Side-chain changes in a minibinder against UPF0200 protein mru_1224

The target was UPF0200 protein mru_1224 from Methanobacteriaceae, with the sequence: MKVIGVTGLPGSGKSILFDTAEEKGALVVCMGDLVREKAAERGEDSGTTARKLREEFGQYIVAELTIERIKEILEKDKDAKIILVDGIRSPYEIELFKESFDNFISVSIYASPQTRFERLVLRNREDDPEVYEDFLVRDNREIGFGIAEVVATADYMLNNECSLEEFKQSVADFIEKEMD

The starting minibinder had the sequence: MKYKRETFKLRLEVVKQILDFAIEFSEDPEEIIKYLKLAIRTVKKLIKNFKKWEEEEEEEEEEQ

Backbone model:
């Protein structure tokens, strides 16, 4: 059983990693989903709930809730081989996961800012930037959270400055190696 | 450790992005220092990681 923290700047290709891993039997826990669940219980938007939780329980409460959820999953599903964590934004969160799980590793996905921007434009979600300047402002905000340090210093880094098919193969190879 | 060695330059590209953003978005010296501190912290951690990975590779080779 391994717990794998997945990180990447916006547009790096995390969804491809999660989709491929799920096809191979991995489970995914999204930190943001835990905040949304709490927000729904309170009748609040997620940003308000996240702020209140951090004020009451500390800056890393979402990571702590995620760790508790993973432990619950491990108690109920003893055959699970890999659990992936989505939503890690800070090196302190990495340290919490490493303290809680002896076999925790982090993996990051790299793609250049230009490539990530182009992929977000093609994805064309309502919250995605349409112009490069807006993308850079958003990217800078993510760096301010500490994501760049997490990406740069991850235990493993997958290169997504390549074709989709090449990246999918790299992901498959990584997941198969870690399932051994 | 092919994956780790092959990613060395990509990890440096991420550090470069922090500095590029210091140039693009900083309006005063205190903001520049904030980016510099983030870059320094990242580089220090990379140095620790590379040393640790070299030690692990040496232990694995000796066990073979």
């Amino acid at each position: 059983m391994k717990v794998i923290g997945v990180t990447g700047l916006p547009g790096s290709g995390k969804s491809i990693l999660f989709d491929t891993a799920e096809e191979k039997g991995a489970l995914v826990v999204c930190m943001g989903d835990l905040v949304r669940e709490k927000a729904a219980e309170r009748g609040e938007d997620s940003g308000t709930t996240a702020r209140k939780l951090r004020e009451e329980f500390g800056q890393y409460i979402v990571a702590e809730l995620t760790i508790e959820r993973i432990k619950e999953i491990l108690e109920k599903d003893k055959d699970a081989k890999i659990i992936l964590v989505d939503g890690i934004r800070s090196p302190y969160e990495i340290e919490l996961f490493k303290e809680s799980f002896d076999n925790f590793i982090s993996v990051s996905i790299y793609a250049s800012p230009q490539t990530r921007f182009e992929r977000l434009v093609l994805r064309n979600r309502e919250d995605d930037p349409e112009v490069y300047e807006d993308f850079l402002v958003r990217d800078n905000r993510e760096i301010g959270f500490g994501i760049a340090e997490v990406v740069a210093t991850a235990d493993y880094m997958l290169n997504n400055e390549c074709s989709l098919e090449e990246f999918k193969q790299s992901v498959a190879d990584f997941i198969e190696k870690e399932m051994d | 450790m092919k994956y780790k060695r092959e990613t060395f330059k990509l990890r440096l590209e991420v550090v470069k992005q922090i500095l590029d953003f210091a140039i693009e978005f900083s309006e005063d010296p205190e903001e520049i220092i904030k980016y510099l501190k983030l870059a320094i912290r990242t580089v220090k951690k990379l140095i620790k990681n590379f040393k640790k990975w070299e030690e692990e590779e040496e232990e694995e080779e000796e066990e073979q």

All structures and effects described here came from computation rather than experiment.

Per the model, changing the binder from V to I at position 14, Q to L at 17 and Y to F at 35 probably left recognition of the target intact. In the first helix, I14 additionally reached target V151, while L17 gave up a hydrogen bond to target D139. In the second, F35 exchanged a hydrogen bond to target N140 for contact with target I143. Nonpolar gains may have offset polar losses. The starting design remained the parent.

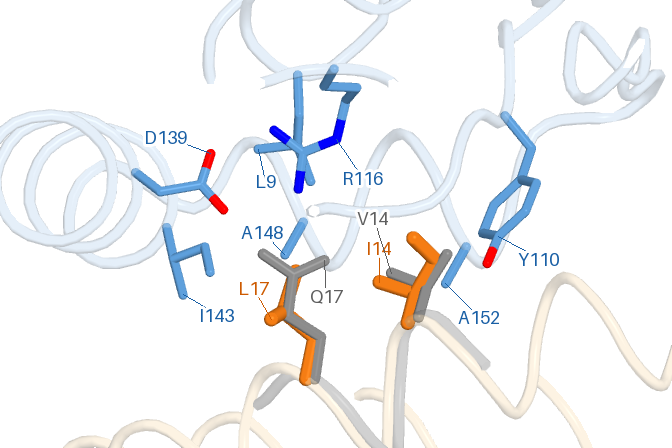
V to I at position 14 and Q to L at 17 near target Y110, D139 and I143, with old side chains gray, new ones orange and target residues blue. Each close-up shows one of several predicted models, with close polar atoms joined by dashes; the text follows the consensus of the predictions, so the two can differ.

The next mutant carried Y to K at position 3, T to Y at 42, K to W at 45 and L to Y at 46; predicted affinity decreased relative to the parent. Y42 hydrogen-bonded to the backbone of target A152, but positions 45 and 46 lost target T153 and the binder shifted. The second helix may have been unable to seat so much aromatic bulk.

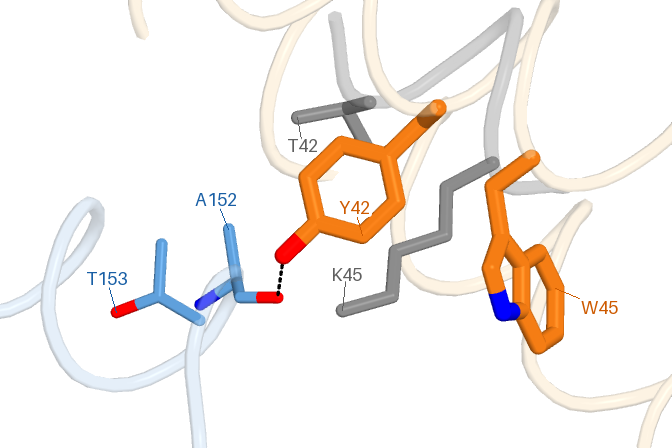
T to Y at position 42 and K to W at 45 near target A152 and T153, with the old binder overlaid on the new pose.

Changing K to L at position 4, K to R at 45 and L to Y at 46 left the modelled hold on the target looser than the parent's. R45 gained salt bridges to target E95 and E149, yet Y46 only grazed target T153, where leucine had rested. That loss may have outweighed the charge pairing.

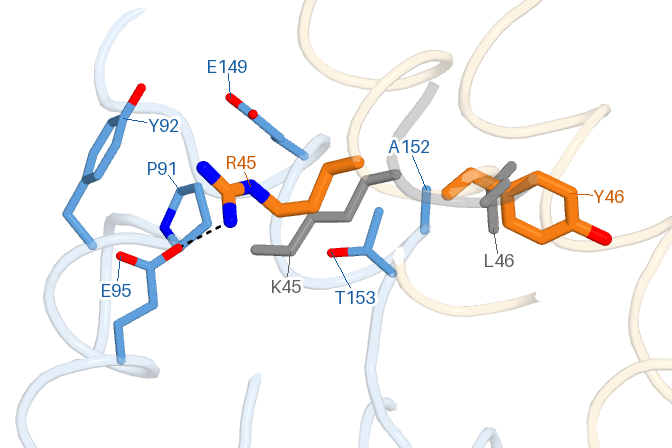
K to R at position 45 and L to Y at 46 near target E95, E149 and T153.

With R to L at position 11, L to R at 38 and T to H at 42, predicted binding worsened sharply. The mutant could not be placed reliably on the target. The parent's R11 had hydrogen-bonded to the backbone of target A152 and A154, which a leucine side chain cannot do, although the other changes may have contributed.

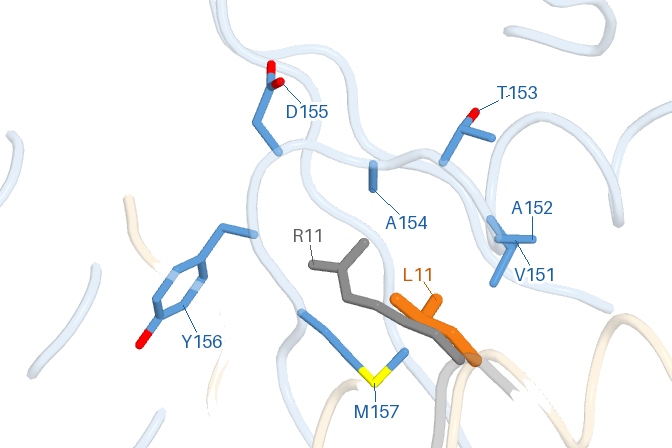
R to L at position 11 near target A152, A154 and M157.

According to the model, K to L at position 4, E to F at 13, L to E at 38 and K to H at 45 probably impaired recognition. F13 and H45 kept their contacts with target Y110 and T153, respectively. The contacts offered no clear explanation, though E38 lay near target E149 and may have been repelled.

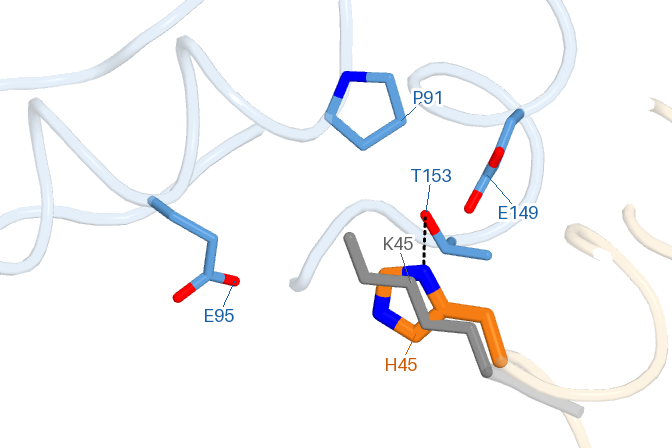
K to H at position 45 near target E149 and T153.

Another mutant combined Q to L at position 17, F to R at 21 and Y to F at 35; computed affinity increased, and it became the parent. R21 preserved the phenylalanine's packing against target L136, D139, N140 and I143, adding a salt bridge to D139 and a hydrogen bond to N140 despite the nearby positive charge of target R116. L17 and F35 both lay against target I143. Since they had appeared earlier without benefit, arginine plausibly helped by taking over the polar partners they released, but it was never tested alone.

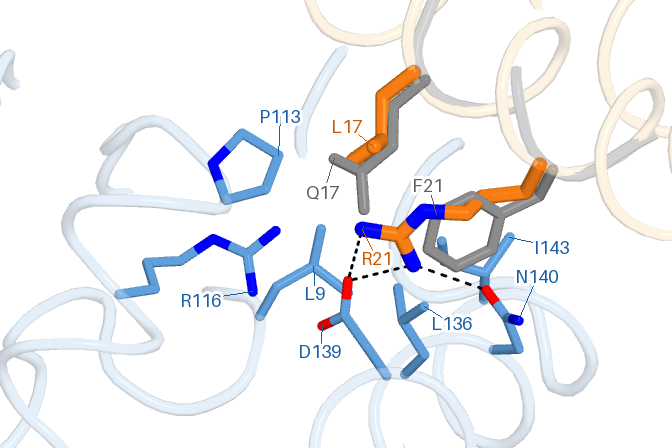
F to R at position 21 and Q to L at 17 near target R116, D139, N140 and I143.

Changing K to G at position 2, V to I at 14 and F to H at 25 left the predicted hold about as it was, and the parent was kept. I14 again reached target V151, H25 touched target L136 instead of N140, and G2 made no lasting contact.

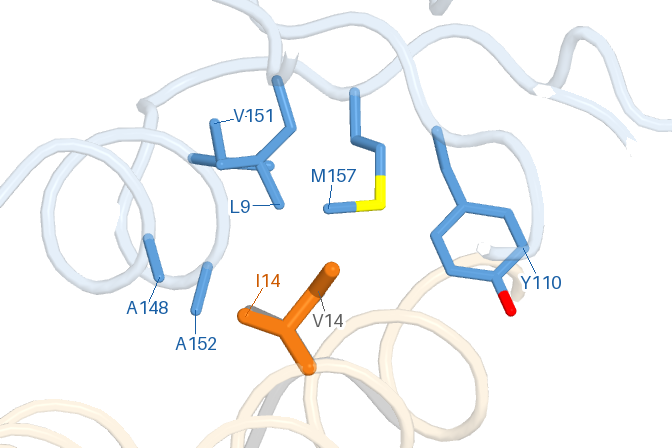
V to I at position 14 near target Y110, A148, V151 and A152.

Modelled binding with Y to H at position 3, L to Y at 10, R to G at 11 and L to K at 46 worsened greatly. H3, Y10 and K46 formed new hydrogen bonds to target M157, N159 and A152, respectively. Glycine, however, lost the arginine's bonds to the target backbone and may also have destabilized the first helix.

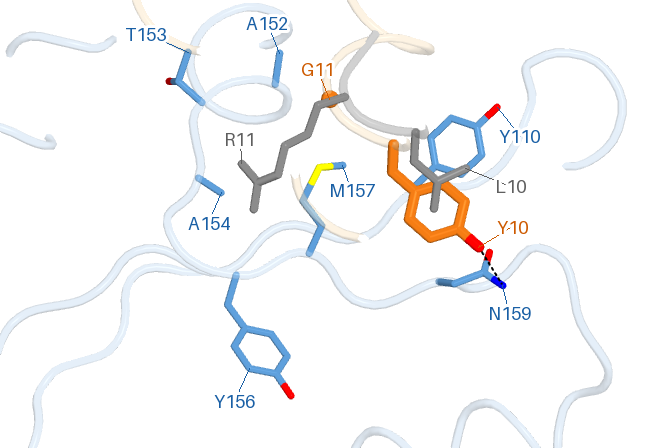
L to Y at position 10 and R to G at 11 near target Y110, A152, A154 and N159.

Per the model, R to V at position 11, T to K at 42 and K to G at 45 probably impaired recognition severely. No dependable bound arrangement emerged. Valine could not supply the hydrogen bonds of R11, again suggesting their importance, although the second-helix changes facing target E149 and T153 could have shared responsibility.

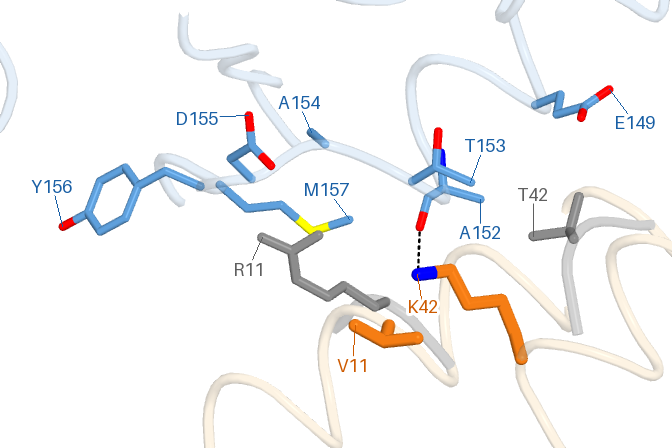
R to V at position 11 and T to K at 42 near target E149, A152 and A154.

In the mutant with K to D at position 4, V to I at 14, E to K at 30 and F to K at 35, predicted affinity roughly matched that of the parent, which was retained. K35 still packed against target I143 and hydrogen-bonded to target N140, while R21 lost its own bond to that residue, possibly an even exchange.

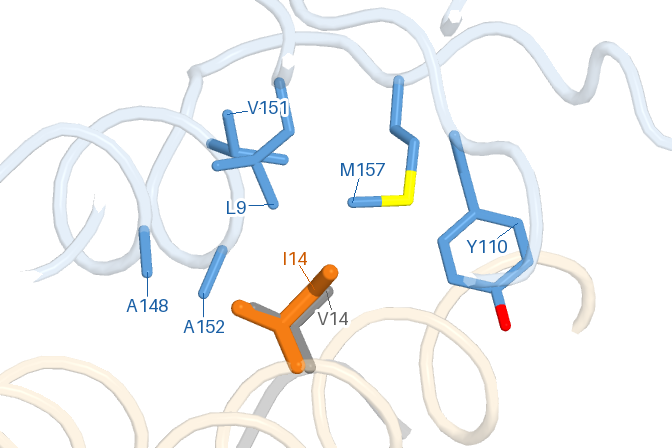
V to I at position 14 beside target Y110, V151 and A152.

Changing E to Y at position 13, V to Y at 14 and L to F at 46 left the computed hold far looser. Y13 additionally reached target P113, and Y14 target L9 and V151, whereas F46 scarcely met target T153. Tyrosine may have been too large for the valine's place among target Y110, A148 and A152, so that added contact reflected crowding.

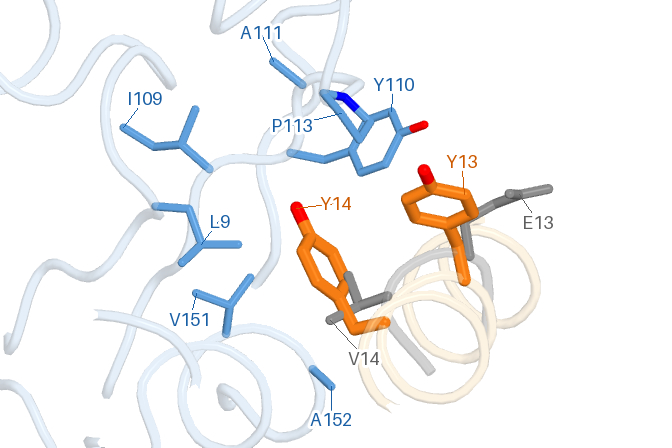
V to Y at position 14 and E to Y at 13 near target L9, Y110, P113 and V151.

Predicted binding with L to F at position 10, V to A at 14, L to M at 46 and N to F at 49 worsened markedly. F10 lost target M157, A14 lost target Y110 and A148, and M46 moved from target T153 to A152. Alanine probably left the nonpolar patch underfilled, and contact between F49 and target T153 evidently did not compensate.

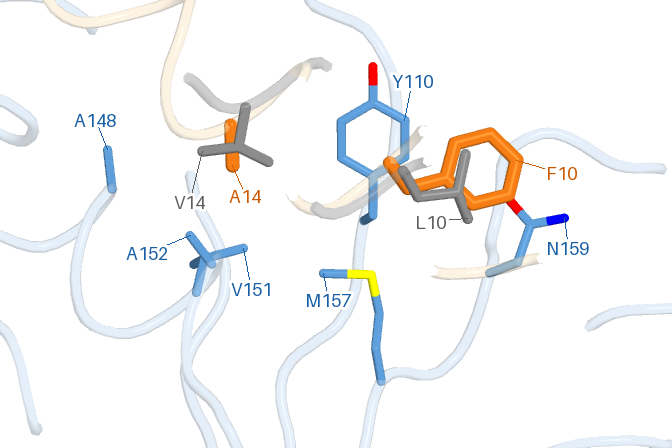
V to A at position 14 and L to F at 10 near target Y110, A148 and M157.

By the model's estimate, K to G at position 2, E to D at 13, E to K at 55 and E to Q at 57 probably enhanced recognition, and this mutant became the parent. In the N-terminal loop, G2 formed a backbone-to-backbone hydrogen bond with target D155, and Y3 settled against target T153 and D155, bonding to the T153 backbone. D13 kept the contact with target Y110, while K55 and Q57 had no stable partner on the target. Glycine's flexibility may have let the loop approach, but the same change had produced no such bond earlier, so it could not take sole credit.

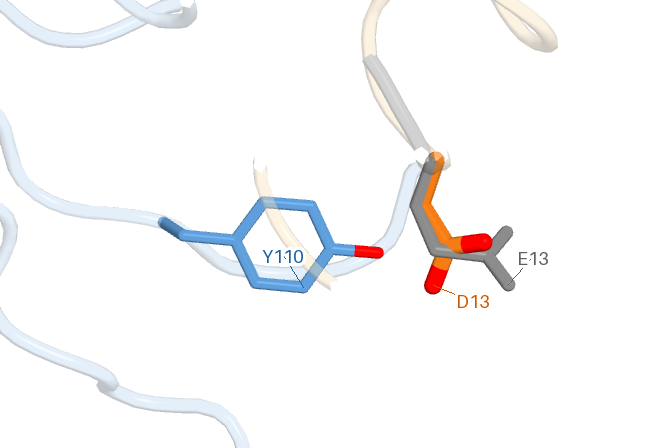
E to D at position 13 beside target Y110.

A further mutant carried R to L at position 11, L to F at 17, R to A at 41 and L to V at 46; expected affinity fell far below the parent's. No trustworthy complex was obtained. The changes removed both the hydrogen-bonding group of R11 and the salt bridge from R41 to target E149, and either loss may have mattered, as may altered packing at target I143 and T153.

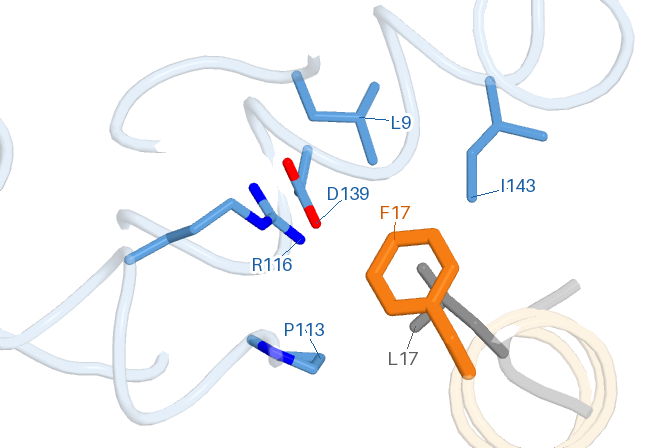
L to F at position 17 near target P113, D139 and I143.

Changing V to I at position 14, I to E at 23 and F to H at 25 left the predicted hold looser than the parent's. I14 added target V151, H25 only brushed target N140, and G2 and Y3 lost their hydrogen bonds to the target. I14 and H25 had been tolerated together in an earlier background, so E23, which made no stable target contact, may have acted indirectly through the binder's fold.

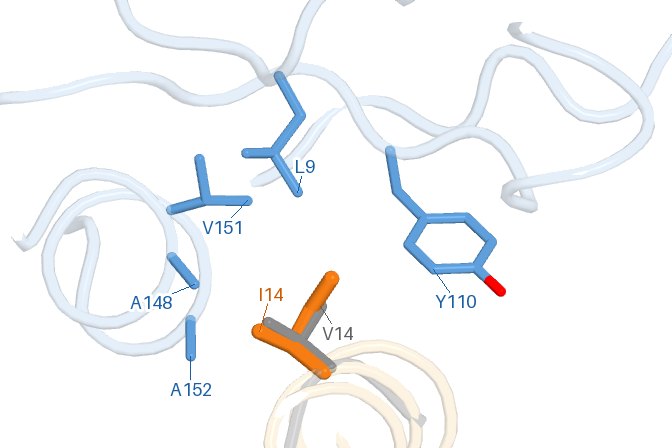
V to I at position 14 among target Y110, A148 and V151.

The best design overall, predicted to bind far better than the start, had the sequence: MGYKRETFKLRLDVVKLILDRAIEFSEDPEEIIKFLKLAIRTVKKLIKNFKKWEKEQEEEEEEQ

It combined Q to L at position 17, F to R at 21 and Y to F at 35 with K to G at 2, E to D at 13, E to K at 55 and E to Q at 57.

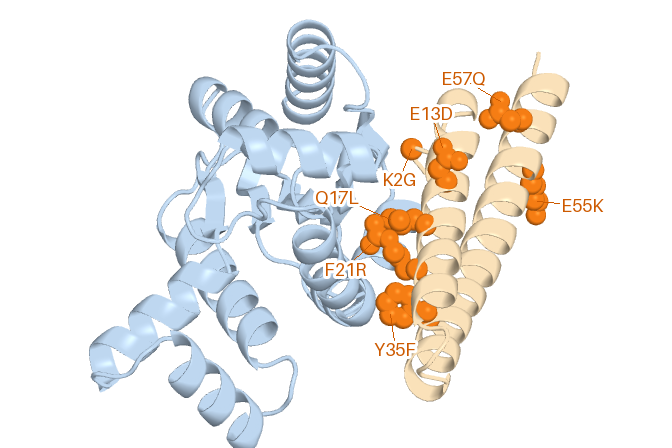
The final complex, with the target pale blue, the binder pale orange and side chains differing from the start as orange spheres.

Taken together, the predictions favored a first helix that paired nonpolar packing with well-placed arginines. R11 bonded to the backbone of target A152 and A154, and every mutant lacking it fared far worse, though each carried other changes. L10 and V14 covered the surface around target Y110, with isoleucine apparently tolerated at 14. R21 engaged target D139 and N140, while nonpolar L17 and the second helix's F35 met target I143. Elsewhere, the favored design offered positive R41 and K45 to target E149, L46 to target T153, and a glycine-containing loop to the backbone around target D155. Within the limits of changes made in groups, the predictions argued against replacing R11, against alanine or tyrosine at 14, against an acid at 38, and against aromatic bulk at 42, 45 and 46.